# A nanobody against a PadR-like DNA-binding protein

The target was a PadR-like DNA-binding protein from Halobacteriales, possibly a single domain: MNKLTSFQRDSLWIIAGLSKPNGVTIKDELEAYYDTAIQAGRLYPNLDTLVNKGLARKDKVDGRTNAYILTDHGHRALDARCKWIETYLNGIADE

The starting nanobody, numbered sequentially along its chain: QVQLVESGGGLVQAGGSLRLSCAASGATHYVILMTWFRQAPGKEREFVAAVATGISFTTYLPSVKGRFTISRDNAKNTVYLQMSSLKPEDTAVYYCGGIALGGGLNLRAISYWGQGTQVTVSS

Predicted starting complex, target first:
Amino acid sequence: MNKLTSFQRDSLWIIAGLSKPNGVTIKDELEAYYDTAIQAGRLYPNLDTLVNKGLARKDKVDGRTNAYILTDHGHRALDARCKWIETYLNGIADE
Amino acid sequence: QVQLVESGGGLVQAGGSLRLSCAASGATHYVILMTWFRQAPGKEREFVAAVATGISFTTYLPSVKGRFTISRDNAKNTVYLQMSSLKPEDTAVYYCGGIALGGGLNLRAISYWGQGTQVTVSS
Repeated sequence: MNKLTSFQRDSLWIIAGLSKPNGVTIKDELEAYYDTAIQAGRLYPNLDTLVNKGLARKDKVDGRTNAYILTDHGHRALDARCKWIETYLNGIADE
Repeated sequence: QVQLVESGGGLVQAGGSLRLSCAASGATHYVILMTWFRQAPGKEREFVAAVATGISFTTYLPSVKGRFTISRDNAKNTVYLQMSSLKPEDTAVYYCGGIALGGGLNLRAISYWGQGTQVTVSS
């Protein structure tokens, strides 16, 4: 799995969970979760990194707005993360 | 915050079937995995099944694989555990749990638990 920052991984999960969110929606959800403001100058370069790594793609919804969509590679990356979590699931309830 | 409420438990004869539901409310898209665990009296809580949010991923405790099916209804924010071919050893309190994003995979962090629903399988 390629190195992602926690912010990039959280953004990728938001994209997966909301199915085709635009950047404003992703920003709003991350702000609500982190309980802090997120500047466009932080958000959009990190979304561009996801696109450049082939984990998400941008589709135009209209002339101003892009939807972000999880790619097949993005699905496999999140699946691999879940498989990694699975190795510890029997231990989670003990801790 | 996310709240989880289990339902569907009860008394059933061995060989029978039962469907558990876990209704989630609140900020449910922050939950990356929905899980079922179970705990029999005097035993530790045991993982049963999990389903991921937003991707196609499920996994099962080997002893229930082929008998139990976990599924998710996104429109209702509800996760189900369909249990078939039930055995007395499946008797336990069944708990719905959720793993949230943002925790950097803190494996100690089932982030949310429901209150549990009792399943009793008689011979």

Every structure and outcome here was predicted by computer, and none was checked by experiment.

## The binding loops and the target's helices

Let's begin with trial 1, which made the replacements p.Leu33Phe and p.Arg108Tyr in the template, our best design so far. The binder's Leu33, in CDR1, rested against the target's Cys82 and Ile85, while Arg108, in CDR3, grazed its Glu95. If I had to sum up the prediction in a word, it'd be worse. Phe33 kept the same partners, Tyr108 found no lasting one, and the binder's Tyr30 lost some packing. Perhaps the larger ring disturbed CDR1.

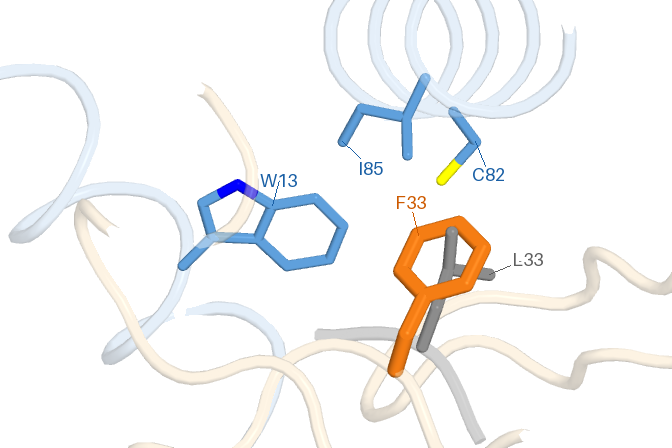
Here is p.Leu33Phe beside target Trp13, Cys82 and Ile85, with the old side chain gray, the new one orange and target residues blue. Here and below, any dashes link polar atoms that lie close in one sampled model; the text follows the consensus of the predictions, so the two can differ.

Trial 2 paired p.Ile55Asn with p.Leu101Arg. Ile55, in CDR2, nestled among the target's Trp13, His75, Leu78 and Asp79. Leu101, in CDR3, met its Asp10, Ile14 and Tyr33, with a backbone hydrogen bond to that tyrosine. It seemed that this pair was very unfavorable to predicted binding. The binder could not be placed reliably, plausibly because polar groups had entered two largely greasy sites.

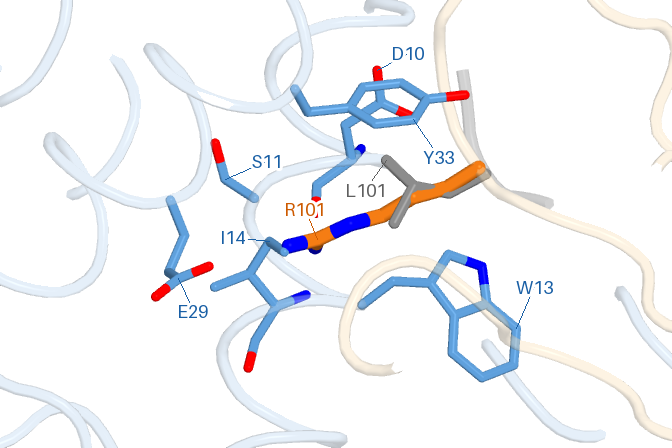
The p.Leu101Arg variant is laid onto the template's pose, near target Asp10, Trp13, Ile14 and Tyr33.

Trial 3 brought p.Ala50Asp and p.Gly54Ala to CDR2. Ala50 had brushed the target's Leu89, and Gly54 its Ala16 and Gly17. Computed for these replacements: much weaker binding, with no dependable pose. A charge beside leucine may have been costly, or position 54 may have needed glycine's small size and backbone freedom.

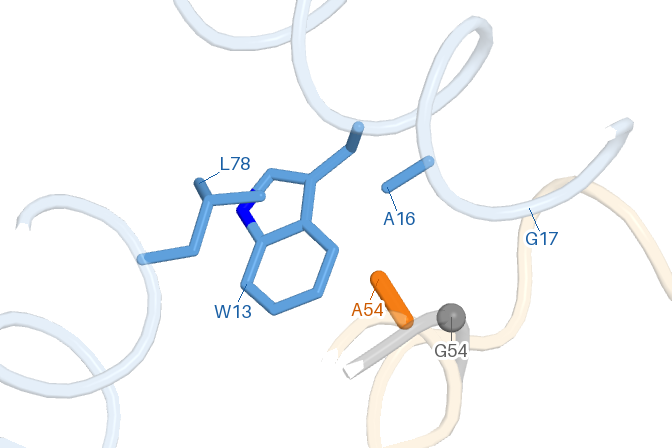
The p.Gly54Ala variant is overlaid on the template's pose, beside target Ala16 and Gly17.

In trial 4 came p.Phe57Leu and p.Leu101Asp. Phe57, in CDR2, lay against the target's Cys82 and Lys83, and Leu101 against its Asp10, Ile14 and Tyr33. Were the binder to take on both, the predicted result would be a large loss of binding. The complex became uncertain. An aspartate might have repelled the target's Asp10, and leucine offered less surface than the ring it replaced.

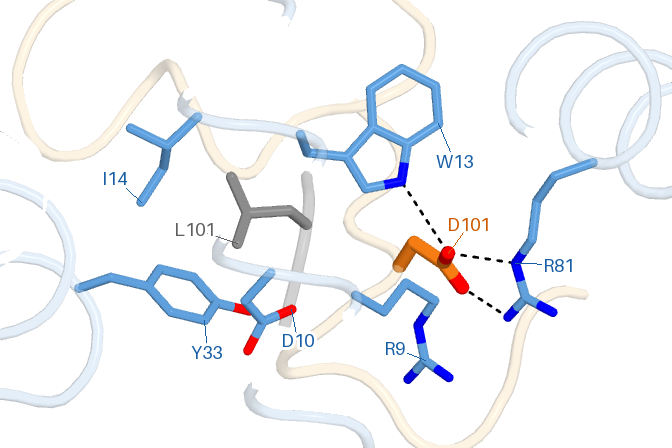
This is p.Leu101Asp among target Arg9, Asp10, Trp13, Ile14 and Tyr33.

Trial 5 combined p.Ile55Arg and p.Thr59His. Ile55 occupied the patch around the target's Trp13 and Leu78, while Thr59, also in CDR2, hydrogen-bonded to its Glu86. My summary of the prediction: far worse. No trustworthy arrangement emerged. Even with the target's Asp79 nearby, arginine probably fitted the patch poorly, and histidine may have missed threonine's bond.

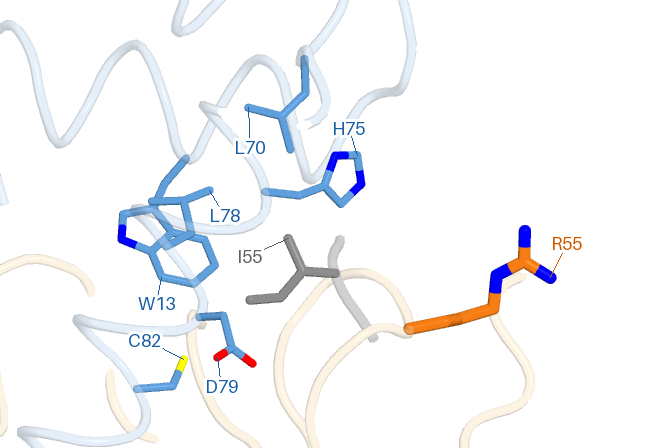
The p.Ile55Arg variant is superimposed on the template's pose, near target Trp13, His75, Leu78 and Asp79.

Trial 6 revisited p.Phe57Leu, now with p.Gly102Asn. Phe57 covered the target's Cys82 and Lys83, and the backbone of Gly102, in CDR3, hydrogen-bonded to its Asp10. The pair appeared highly unfavorable to modelled binding, leaving the binder's position unresolved. Sharing a replacement with trial 4 made the missing ring a suspect, though asparagine could also have strained CDR3.

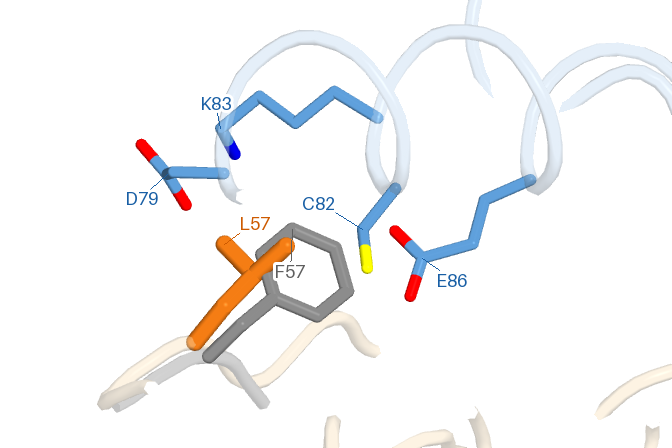
Here p.Phe57Leu appears with target Asp79, Cys82, Lys83 and Glu86.

Trial 7 introduced p.Ile32Tyr and p.Ala100Val. Ile32, in CDR1, leaned on the target's Trp13, and Ala100, in CDR3, skimmed its Tyr33. The calculation gave weaker binding. Yet Tyr32 kept Trp13 and also reached the target's Ile85, while Val100 still skimmed Tyr33. These contacts did not explain the decline.

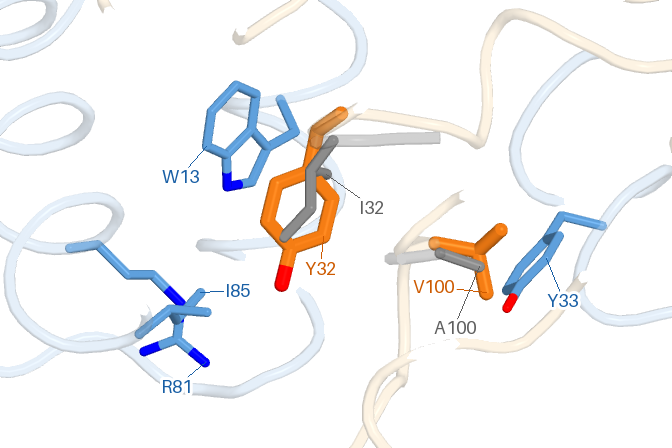
Both p.Ile32Tyr and p.Ala100Val are shown, with target Trp13, Tyr33, Arg81 and Ile85.

Trial 8 joined p.Thr59Glu to p.Gly104Ala. Thr59 had its hydrogen bond to the target's Glu86, whereas Gly104, in CDR3, had no regular partner. Adopting these would, by the prediction, cost binding. Glu59 still touched Glu86 but lost the bond, and the binder's His29 and Tyr30 lost some packing. Ala104 gained the target's Ile85 and a backbone bond to its Arg81, but I suspect that putting two acids together outweighed this.

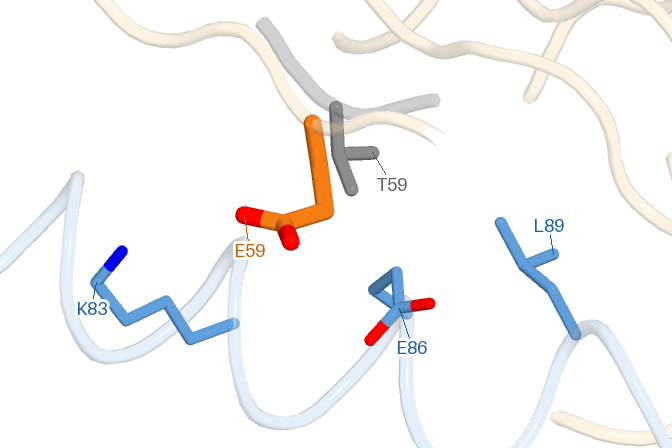
This view shows p.Thr59Glu with target Lys83, Glu86 and Leu89.

## Around the target's Trp13 and Tyr33

Trial 9 made p.Ile32Met and p.Gly54Asp. Ile32 sat against the target's Trp13, and Gly54 passed lightly over its Ala16 and Gly17. Summed up, the prediction was much worse, without a credible docking. As in trial 3, a side chain at position 54 may have crowded the target's helix, although neither trial changed that glycine alone.

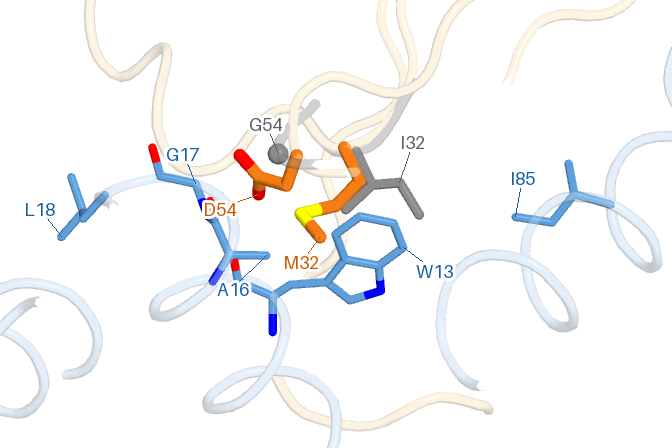
The variant with p.Gly54Asp and p.Ile32Met is laid onto the template's pose, by target Trp13, Ala16 and Gly17.

Trial 10 coupled p.Tyr30His with p.Phe57Trp. Tyr30, in CDR1, touched the target's Ile14, Glu29 and Tyr33, hydrogen-bonding to Glu29's side chain and to the backbones of Glu29 and Tyr33. Phe57 lay over its Cys82 and Lys83. This pair seemed favorable to predicted binding, and it became the template.

His30 kept the bonds to Glu29 and rested on the target's Ala32 and Tyr33, giving up Ile14 and the bond to Tyr33. Trp57 held on to Cys82 and traded Lys83 for Glu86. A compact hydrogen-bonding ring may have suited the first site and a broader ring the second, but I couldn't divide the credit.

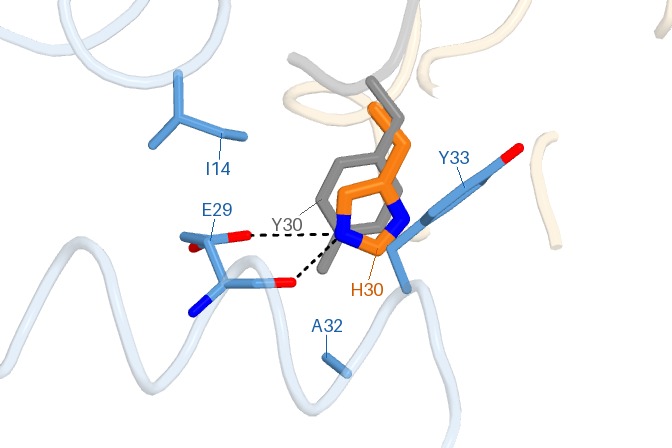
Here is p.Tyr30His with target Ile14, Glu29, Ala32 and Tyr33.

Trial 11 applied p.Ile55Val and p.Ala100Ile to this template, where Ile55 contacted the target's Trp13, His75 and Leu78, and Ala100 its Tyr33. Computed for the pair: far weaker binding. Ile100 stayed on Tyr33, but Val55 no longer reached His75, and the binder's Ser56 lost its backbone bond to that histidine. Valine was probably too short, though extra bulk at position 100 had also accompanied a decline in trial 7.

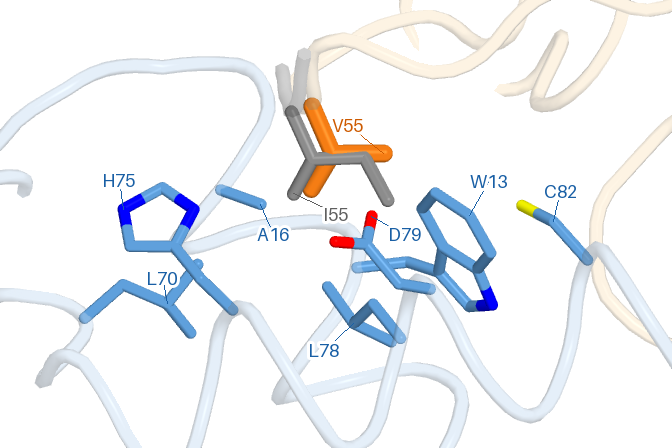
This close-up shows p.Ile55Val amid target Trp13, His75, Leu78 and Asp79.

Trial 12 put p.Leu101Pro and p.Gly102Trp side by side. Leu101 spanned the target's Asp10, Trp13, Ile14 and Tyr33, and the backbones of Leu101 and Gly102 bonded to Tyr33 and Asp10, respectively. With both replacements, binding would be expected to fall sharply. The new residues touched only Tyr33, both backbone bonds vanished, and the binder's His30 lost its bonds to the target's Glu29. Proline lacks a backbone NH, and its rigidity beside a bulky tryptophan likely reshaped the loop.

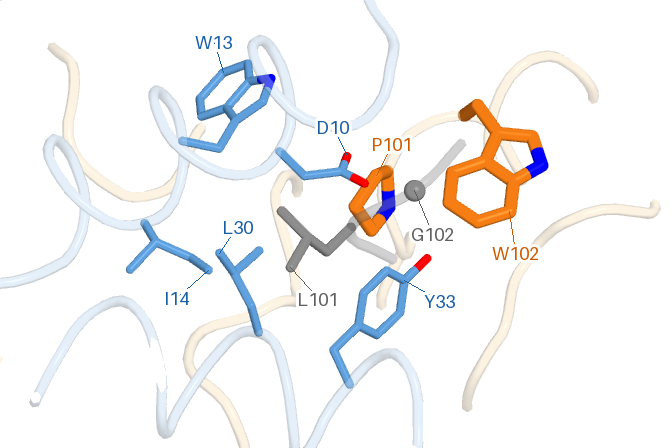
Both p.Leu101Pro and p.Gly102Trp appear with target Asp10, Trp13, Ile14 and Tyr33.

## The target's C-terminal region and the surrounding contacts

Trial 13 tested p.Leu105Phe and p.Arg108Lys in CDR3. Leu105 rested on the target's Trp84, and Arg108 just reached its Ile92. In a word, the prediction was neutral, and the template stayed. Phe105 only brushed the target's Arg81 and Trp84, while Lys108 kept the faint contact and the positive charge. Both positions were probably peripheral.

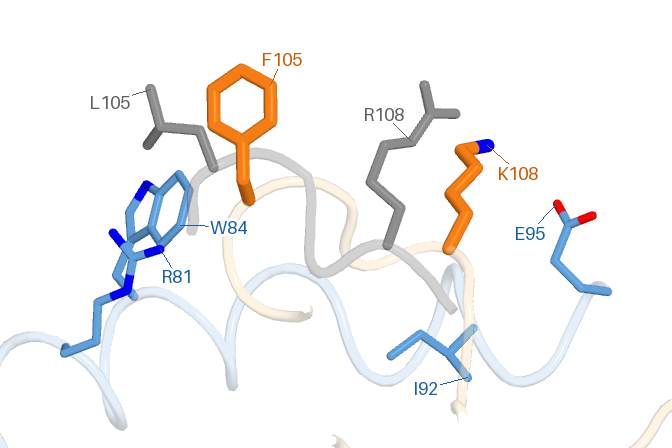
Here are p.Leu105Phe and p.Arg108Lys with target Arg81, Trp84, Ile92 and Glu95.

Trial 14 offered p.Ser56Thr and p.Gly104Ser. Ser56, in CDR2, bonded through its backbone to the target's His75, and Gly104 grazed its Arg81 and Trp84. The pair seemed inconsequential for predicted binding and was not kept. Thr56 preserved the bond, understandably for a main-chain interaction, and Ser104 found no persistent partner.

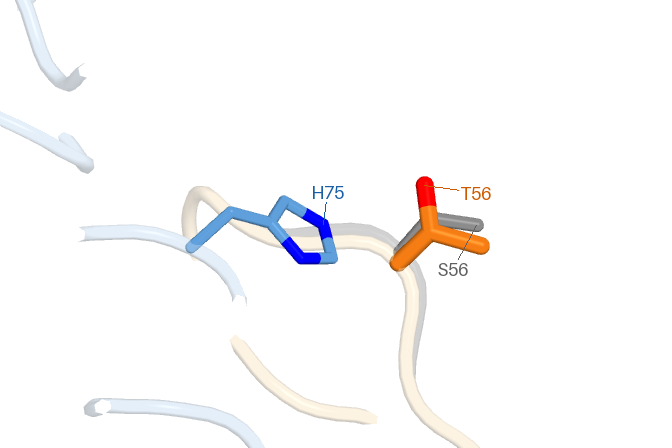
This is p.Ser56Thr next to target His75.

Trial 15 made p.Thr28Val and p.Ala109Val. Thr28, in CDR1, had no consistent contact with the target, and Ala109, in CDR3, only skimmed its Ile92. The computed outcome was tighter binding, so both entered the template. Val28 remained without a partner, but Val109 settled against Ile92, and the binder's Leu33 regained the target's Cys82. Fuller hydrophobic contact with Ile92 was the likelier explanation, though an indirect effect of Val28 remained possible.

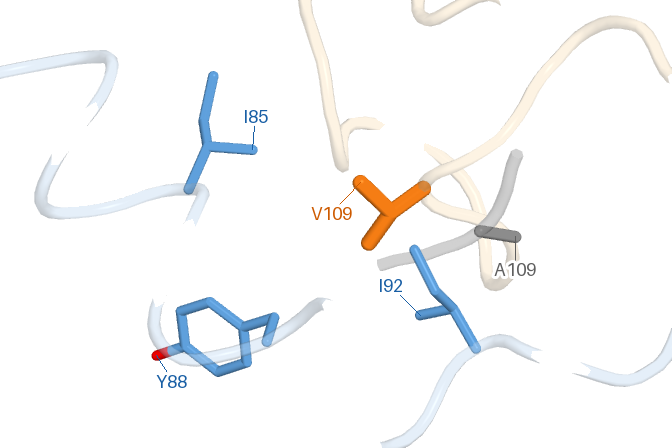
Here p.Ala109Val is drawn with target Ile85, Tyr88 and Ile92.

Trial 16 combined p.Leu101Gly with p.Arg108Lys. Leu101 still bridged the target's Asp10, Trp13, Ile14 and Tyr33, and Arg108 now brushed its Glu95. Were the binder to take these on, the prediction would be a loss of binding. Gly101 only grazed Asp10 and Tyr33, losing the backbone bond, Lys108 had no stable partner, and the binder's His30 and Trp57 shed contacts. Since Lys108 had been tolerated in trial 13, the missing leucine was the more probable cause.

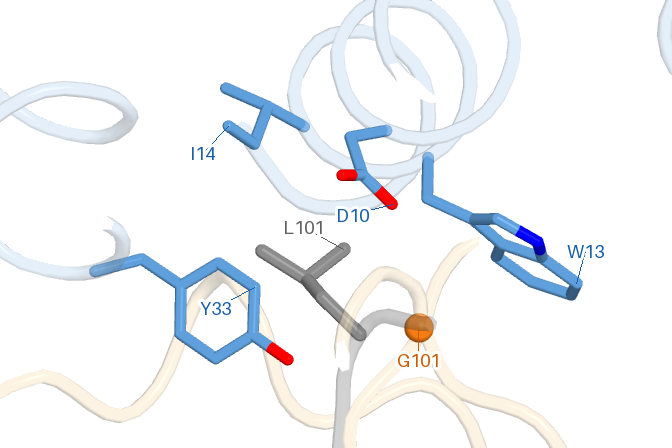
This view shows p.Leu101Gly with target Asp10, Trp13, Ile14 and Tyr33.

Trial 17 brought p.Ile32Pro and p.Arg108Met. Ile32 lay against the target's Trp13, and Arg108 had its fleeting contact with the target's Glu95. My one word for the prediction: worse. Pro32 kept Trp13, and Met108 gained the target's Trp84, Ile85 and Tyr88. However, the binder's Leu33 shifted from Cys82 to Ile85, Ser56 lost its bond to His75, and Trp57 left Asp79. Either replacement might have nudged the binder away from its CDR2 contacts.

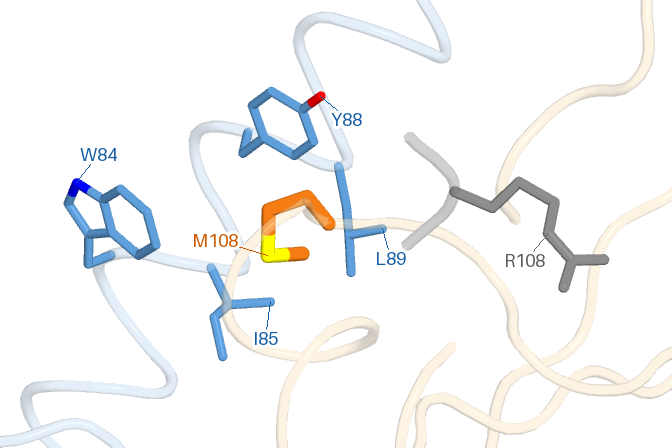
Here is p.Arg108Met by target Trp84, Ile85 and Tyr88, with the old binder laid onto the new pose.

Trial 18 paired p.Ile32Phe with p.Ile55Glu. Both isoleucines touched the target's Trp13, and Ile55 also met its His75 and Leu78. These replacements seemed strongly unfavorable to predicted binding, and no convincing pose remained. Glutamate probably suited neither the greasy patch nor the target's nearby Asp79, and phenylalanine may have added crowding.

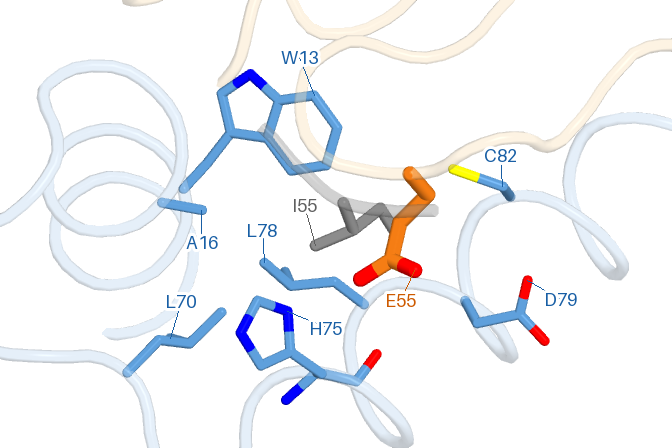
This close-up shows p.Ile55Glu among target Trp13, His75, Leu78 and Asp79.

## The interface as a whole

The best design overall came from trial 15 and carried p.Thr28Val, p.Tyr30His, p.Phe57Trp and p.Ala109Val. It had a confidently modelled interface and was predicted to bind far better than the start.

Its sequence was: QVQLVESGGGLVQAGGSLRLSCAASGAVHHVILMTWFRQAPGKEREFVAAVATGISWTTYLPSVKGRFTISRDNAKNTVYLQMSSLKPEDTAVYYCGGIALGGGLNLRVISYWGQGTQVTVSS

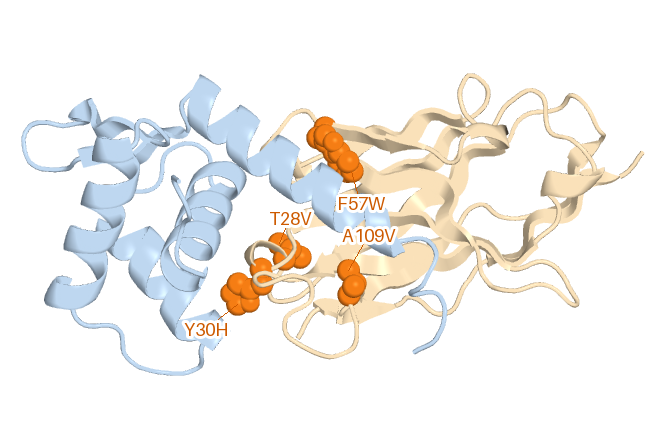
The whole final complex is shown with the target pale blue, the binder pale orange and side chains differing from the start as orange spheres.

So what did this target want? With the caution that replacements always came in pairs, the predictions favored two hydrophobic anchors: the binder's Ile55 against the target's Trp13, His75 and Leu78, and its Leu101 against Asp10, Trp13, Ile14 and Tyr33. Around these, they favored an aliphatic Ile32 on the target's Trp13, a broad aromatic at position 57 over its Cys82, and valine at 109 against its Ile92. The binder's framework residues Phe37 and Phe47 added contact with the target's Ile92 and Leu89.

For polar contacts, the predictions favored the binder's His30 bonding to the target's Glu29 and its Thr59 to Glu86, with glycines retained at 54 and 102. They disfavored polar, charged or shorter residues at the anchors, an acid facing Glu86, extra bulk at 32, 33 or 100, and proline in the contacting loops. Above all, they favored keeping the central contacts intact, since new ones at the edge did not make up for their loss.